# Side-chain recognition between a nanobody and a putative endonuclease

The target was a putative endonuclease from Flavobacteriales.

Target sequence: MKNYYVYIIKCSDKSYYVGITNNIERRIFEHQEGIDPYSYTFKRRPIELMFKKEFINVDQAIQFEKQLKGWSRKKKEAIINNQWDKLSELSKNNQDSSTGSE

Starting nanobody, numbered sequentially rather than by an antibody scheme: QVQLQESGGGLVQPGGSLRLSCTASESIFRRYDMGWYRQISGKERELVARIFAGFKVSDYSDSVKGRFTITRDNTKNTVYLQMNSLKRGDTAVYYCNAERQTIYSTNNIWGQGTQVTVSS

Every structure and binding outcome described here was predicted by computation, and none was measured.

## Step 1: F55Y+D59M

The predicted verdict on F55Y+D59M was a large loss. In the starting design, binder F55 in CDR2 lay among target F64, Q67, L68, W71 and W84, while binder D59 touched target F55 and hydrogen-bonded to the backbone of target I56 and N57.

The variant could not be placed on the target with confidence. A hydroxyl may have been costly in the largely nonpolar pocket, and methionine could not reproduce the hydrogen bonds of aspartate, but the two effects were not separated. The starting sequence remained the working design.

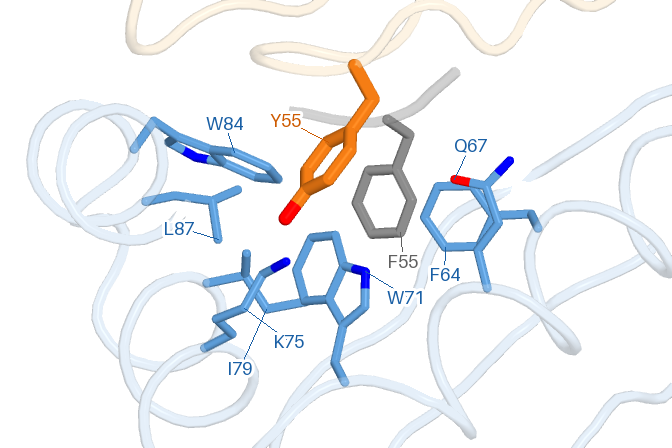
F55Y, overlaid on the earlier pose, with the old side chain in gray, the new one in orange and target residues including F64, Q67, W71 and W84 in blue. Each close-up shows one of several predicted models, with close polar atoms joined by dashes; the description keeps to bonds found in a majority of the models.

## Step 2: D33E+G54L

The computed effect of D33E+G54L on binding was unfavorable. Binder D33 in CDR1 had formed a salt bridge with target K53, and G54 in CDR2 had grazed target W71, W84 and L87. No reliable arrangement emerged for the variant, which was set aside. The longer glutamate may have misplaced the charge, or leucine may have crowded a space that suited glycine.

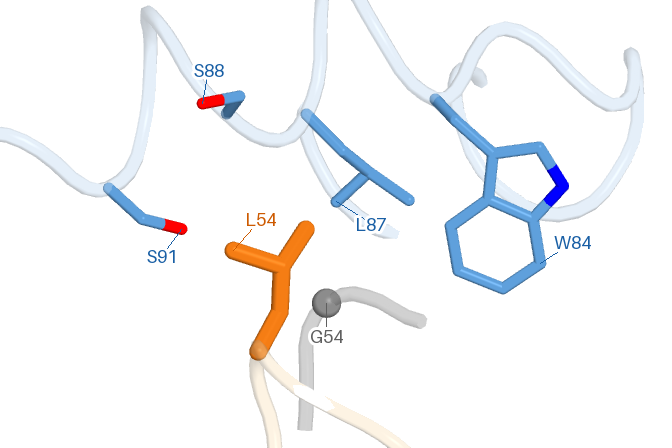
G54L beside target W84, L87, S88 and S91.

## Step 3: Q101H+T102L

With Q101H+T102L, predicted binding dropped. In the binder's CDR3, Q101 had hydrogen-bonded to the backbone of target E54, a strand residue, and T102 had lightly touched target K52. The rigid histidine ring may have been unable to reach that backbone as glutamine did, although the new complex was too uncertain to show this or to exclude a role for leucine. Neither substitution was kept.

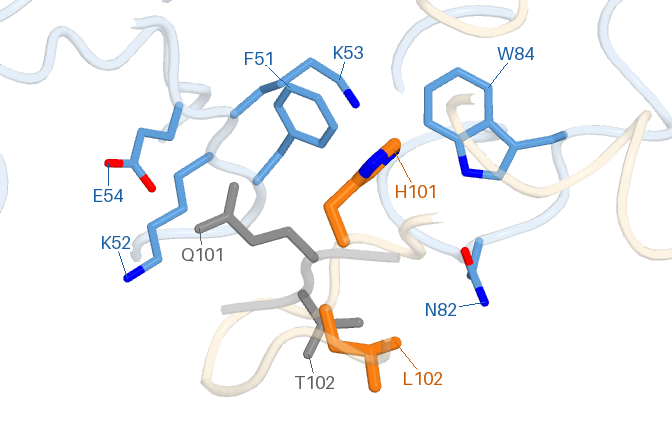
Q101H+T102L with target F51 through E54, N82 and W84.

## Step 4: D33Y

D33Y was assessed as a loss in predicted binding. Tyrosine removed the negative charge that had paired the binder with target K53 and put a bulky ring in its place. Either change could have been responsible, since the variant had no dependable binding geometry to inspect. The working design retained D33.

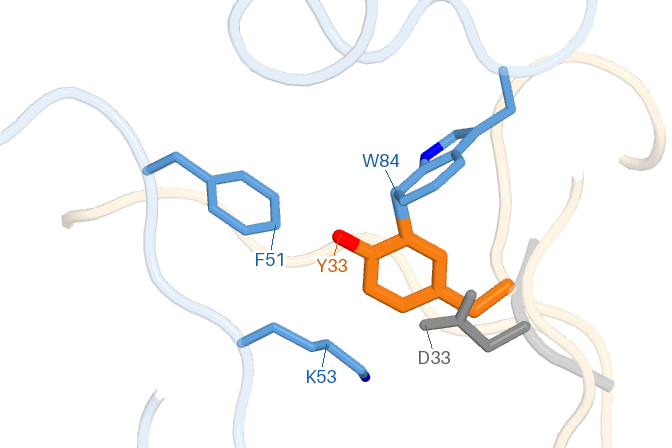
D33Y near target F51, K53 and W84.

## Step 5: V57I

The modelled effect of V57I on binding was essentially null. Binder V57 in CDR2 had rested against Q60, Q63 and F64 on a target helix, and isoleucine exchanged the contact with Q60 for one with Q67. Nearby, binder F52 lost contact with target F64, and binder F55 with target L68. The added carbon appeared to redistribute the packing without improving it, and valine stayed.

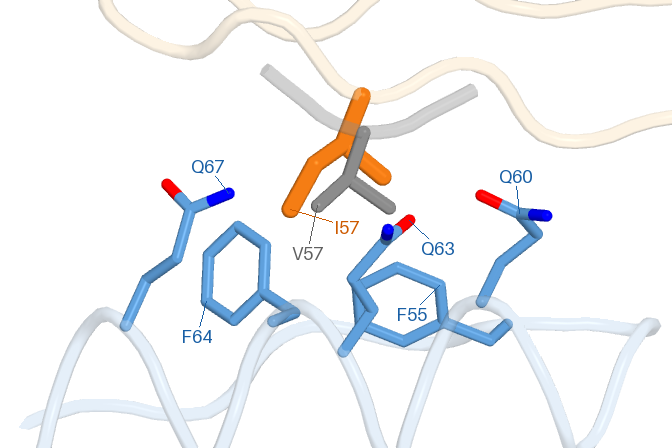
V57I alongside target F55, Q60, Q63, F64 and Q67.

## Step 6: F52Y

With F52Y, predicted binding rose. The CDR2 ring still lay against target K53, F55 and F64, and its new hydroxyl formed a hydrogen bond to the backbone of target E54. The gain plausibly came from adding a polar group that found a partner while the aromatic packing was preserved.

Elsewhere, binder D33 gained packing against target K53, binder D59 shifted its packing from target F55 to Q60, and binder K65 lost a salt bridge to target D59. F52Y entered the working design.

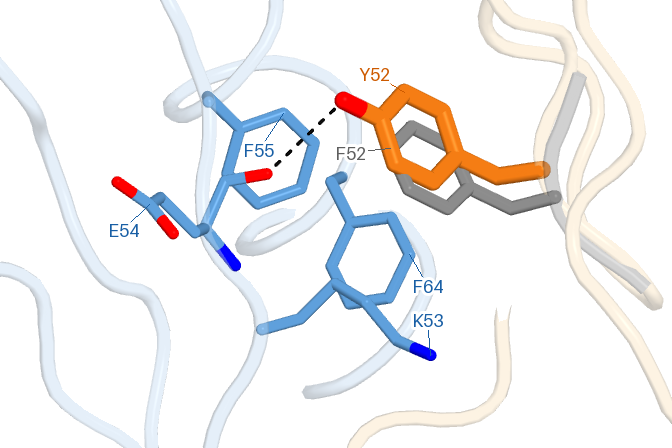
F52Y with target K53, E54, F55 and F64.

## Step 7: D33Q

The computed verdict on D33Q was a loss. Aspartate had both touched target K53 and paired with its charge, whereas the neutral glutamine lay against target W84. Among other shifts, binder R31 lost its contact with that tryptophan, and binder Y52 lost its hydrogen bond to the target backbone. This suggested that the salt bridge also helped to hold neighboring contacts in register. The substitution was not kept.

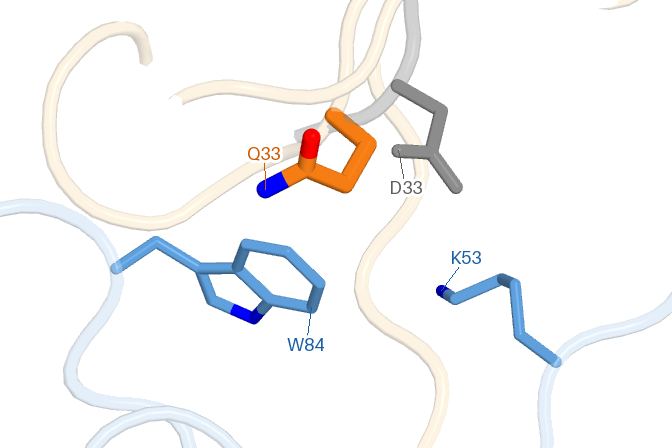
D33Q with target K53 and W84.

## Step 8: V57Q+I103F

The predicted effect of V57Q+I103F on binding was strongly unfavorable. Binder V57 had met target Q60, Q63 and F64, while I103 in CDR3 had covered target strand residues L49, M50 and F51. The variant's position on the target was left uncertain. A polar amide may have suited the helix face poorly, or a phenyl ring may have been too large for the strand site. Both substitutions were discarded.

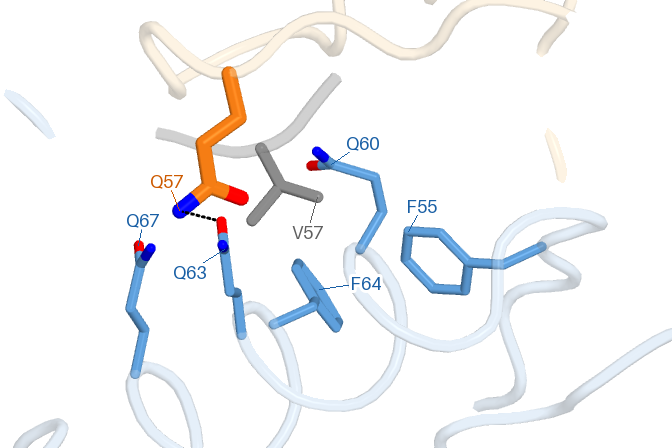
V57Q near target F55, Q60, Q63, F64 and Q67.

## Step 9: R30F

With R30F, modelled binding fell sharply. Binder R30 in CDR1 had leaned against target D85, and no trustworthy placement was found once it was replaced. A broad, rigid ring may have fitted poorly where the flexible arginine could adapt to the surface. The working design was unchanged.

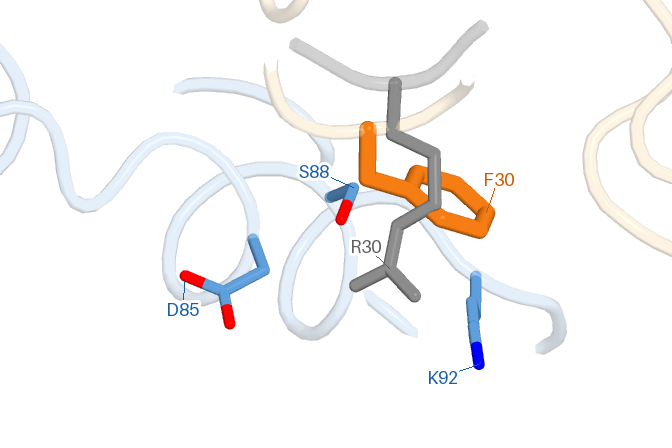
R30F beside target D85, S88 and K92.

## Step 10: R30I

R30I was assessed as a gain in predicted binding. Isoleucine rested on target D85 just as arginine had, so the contacts did not explain the improvement. A positive charge was evidently dispensable here, despite the acidic neighbor, and the contrast with phenylalanine suggested that shape mattered more than hydrophobicity alone. R30I was carried forward.

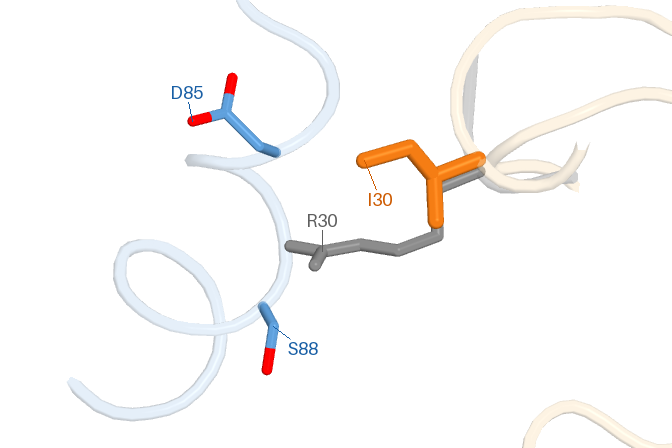
R30I beside target D85 and S88.

## Step 11: I103L

The computed effect of I103L on binding was about null. Leucine preserved the contacts with target L49, M50 and F51 and also reached K52, while binder framework residue L47 lost contact with target I56. These changes may have offset each other, and isoleucine remained in the working design.

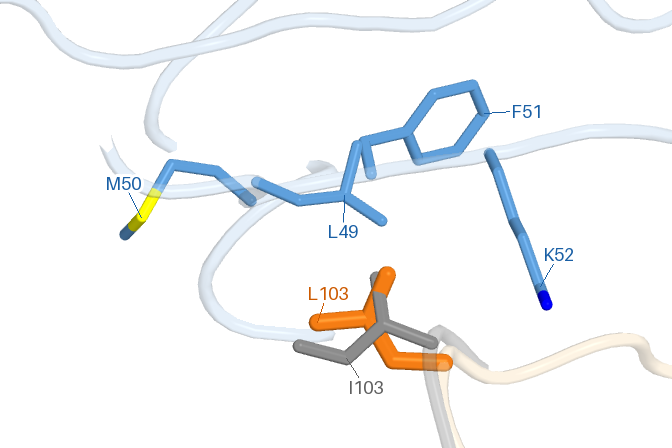
I103L along target L49, M50, F51 and K52.

## Step 12: A53T+R100N

With A53T+R100N, predicted binding increased. In the binder's CDR3, R100 had only brushed target N82, but the shorter asparagine hydrogen-bonded to it. In CDR2, threonine made a lighter contact with target W84 than alanine had. The new hydrogen bond offered a plausible explanation, since amides can both donate and accept such bonds, but neither substitution was tested alone. Both joined the working design.

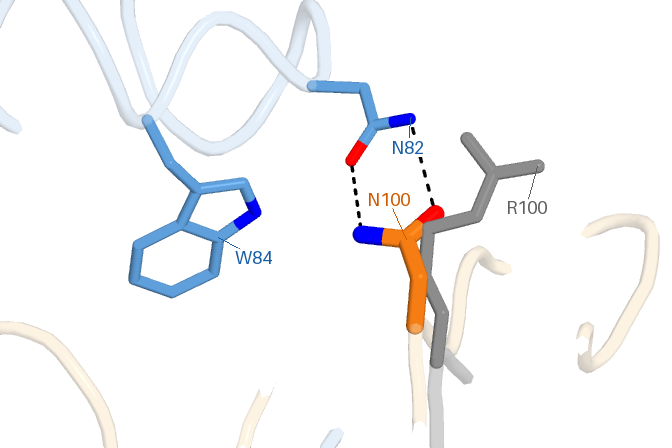
R100N with target N82 and W84.

## Step 13: I30L+N100K

The predicted verdict on I30L+N100K was a loss. Binder L30 gave up the packing of isoleucine against target D85 and only skimmed target W84. Binder K100 lost the hydrogen bond to target N82, keeping a marginal contact much like that of the earlier arginine. Either weakened contact could have accounted for the result, and the pair was dropped.

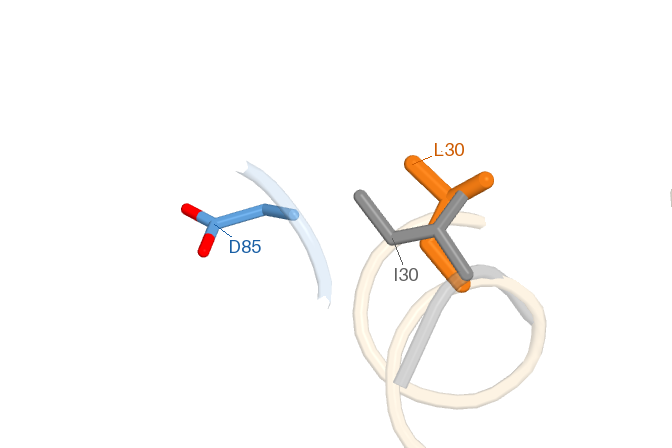
I30L near target D85.

## Step 14: D33I

The modelled effect of D33I on binding was strongly unfavorable. Like glutamine before it, isoleucine lay against target W84 in place of the salt bridge to target K53. Binder R31 again lost target W84, and binder Y52 again lost its bond to the backbone of target E54.

Hydrogen bonds appeared from binder R50 to that same backbone, and between the backbones of binder I30 and target D85, but they apparently did not compensate. Aspartate was retained.

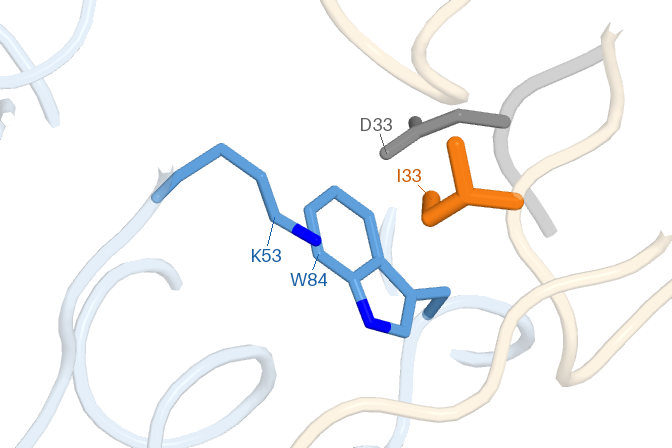
D33I with target K53 and W84.

## Step 15: I103V

With I103V, predicted binding stayed about level. Valine touched the same target residues as isoleucine, namely L49, M50 and F51. The smaller β-branched side chain seemed sufficient to cover this stretch of strand, but it brought no advantage and was not adopted.

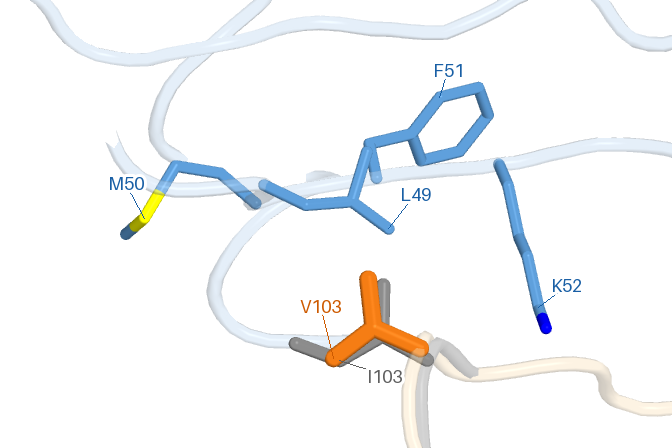
I103V along target L49, M50, F51 and K52.

## Step 16: R31Q

The computed verdict on R31Q was a gain. Binder R31 in CDR1 had lain against target W84. Glutamine kept that contact and added hydrogen bonds to both the backbone and the side chain of target N82. Its amide probably had a suitable reach for this loop residue, which binder N100 also engaged. R31Q became part of the working design.

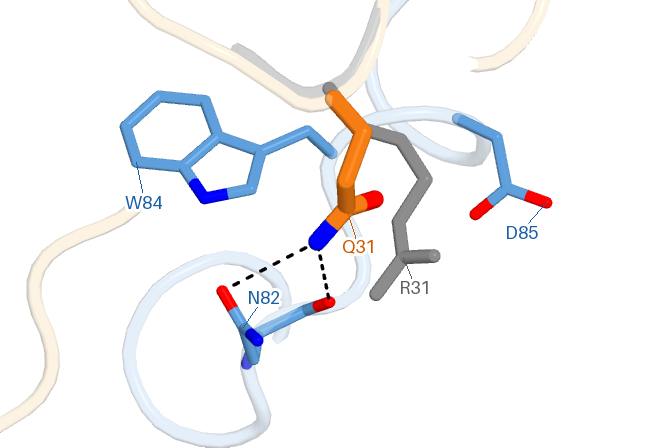
R31Q with target N82, W84 and D85.

## Step 17: Y52S

The predicted effect of Y52S on binding was strongly unfavorable. Serine scarcely reached target K53 and F55, and it lost both the packing against target F64 and the hydrogen bond to the backbone of target E54. A hydroxyl alone was evidently insufficient without the ring that filled the space and carried it to its partner. Tyrosine stayed.

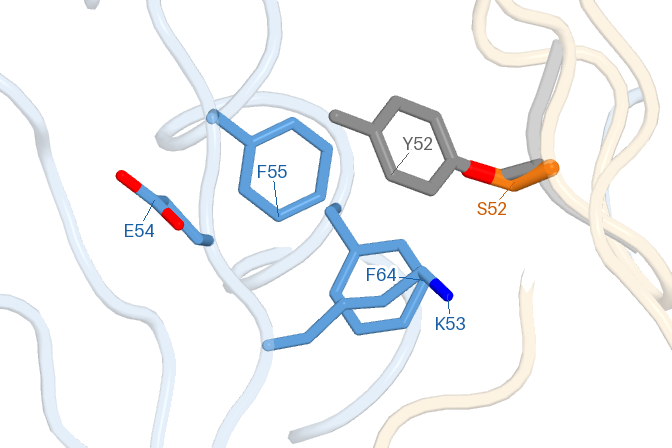
Y52S with target K53, E54, F55 and F64.

## Step 18: I103L

When I103L was tried again, modelled binding dropped. As in step 11, leucine kept target L49, M50 and F51 and added K52, so its contacts did not account for the different outcome. The working design had since acquired A53T, R100N and R31Q, which may have altered its tolerance for leucine. The substitution was not kept.

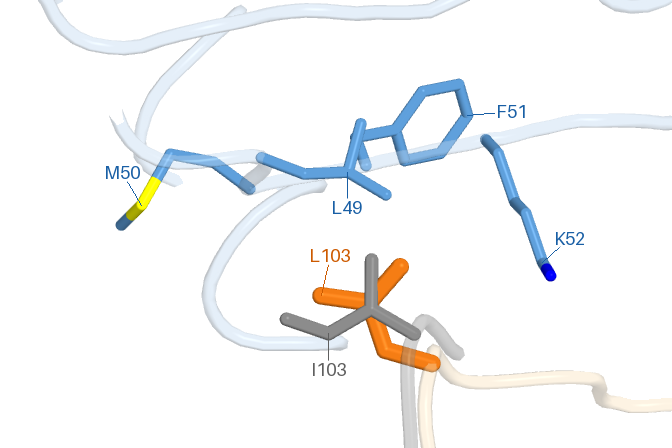
I103L beside target L49, M50, F51 and K52.

## The final design and the target's preferences

The best design was the one reached in step 16. It carried R30I+R31Q+F52Y+A53T+R100N, had a confidently modelled interface and was predicted to bind far better than the starting nanobody.

Final sequence: QVQLQESGGGLVQPGGSLRLSCTASESIFIQYDMGWYRQISGKERELVARIYTGFKVSDYSDSVKGRFTITRDNTKNTVYLQMNSLKRGDTAVYYCNAENQTIYSTNNIWGQGTQVTVSS

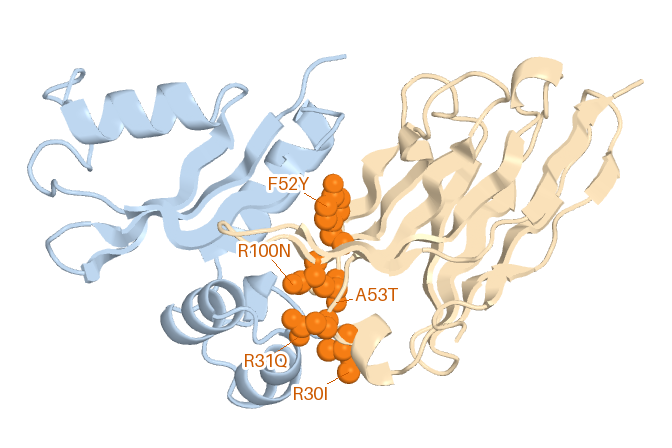
The whole final complex, with the target in pale blue, the binder in pale orange and the side chains that differ from the start as orange spheres.

The predictions favored an aromatic center in CDR2 with a charge pair beside it. Binder position 52 did best as tyrosine, packed against target K53, F55 and F64 and bonded to the E54 backbone, while binder F55 occupied the pocket around target F64, L68, W71 and W84. Binder position 33 called for aspartate opposite target K53, and every variant that replaced it fared worse.

Around this center, the predictions favored neutral amides at binder positions 31 and 100, facing target N82, although position 100 was only changed in pairs. Compact β-branched side chains suited the packing sites: isoleucine at binder position 30, and valine or isoleucine at 57 and 103. Binder D59 and Q101 supplied further hydrogen bonds to the target backbone.

The clearest changes to avoid were removal of the charge at binder position 33, loss of the ring at 52 and phenylalanine at 30, while leucine at 103 was neutral at best. Paired substitutions cast less certain doubt on added polarity at 55 and 57, added bulk at 54 and 103, and replacement of D59 or Q101. Overall, the predictions favored polar groups that reached a specific partner while leaving the existing packing largely intact.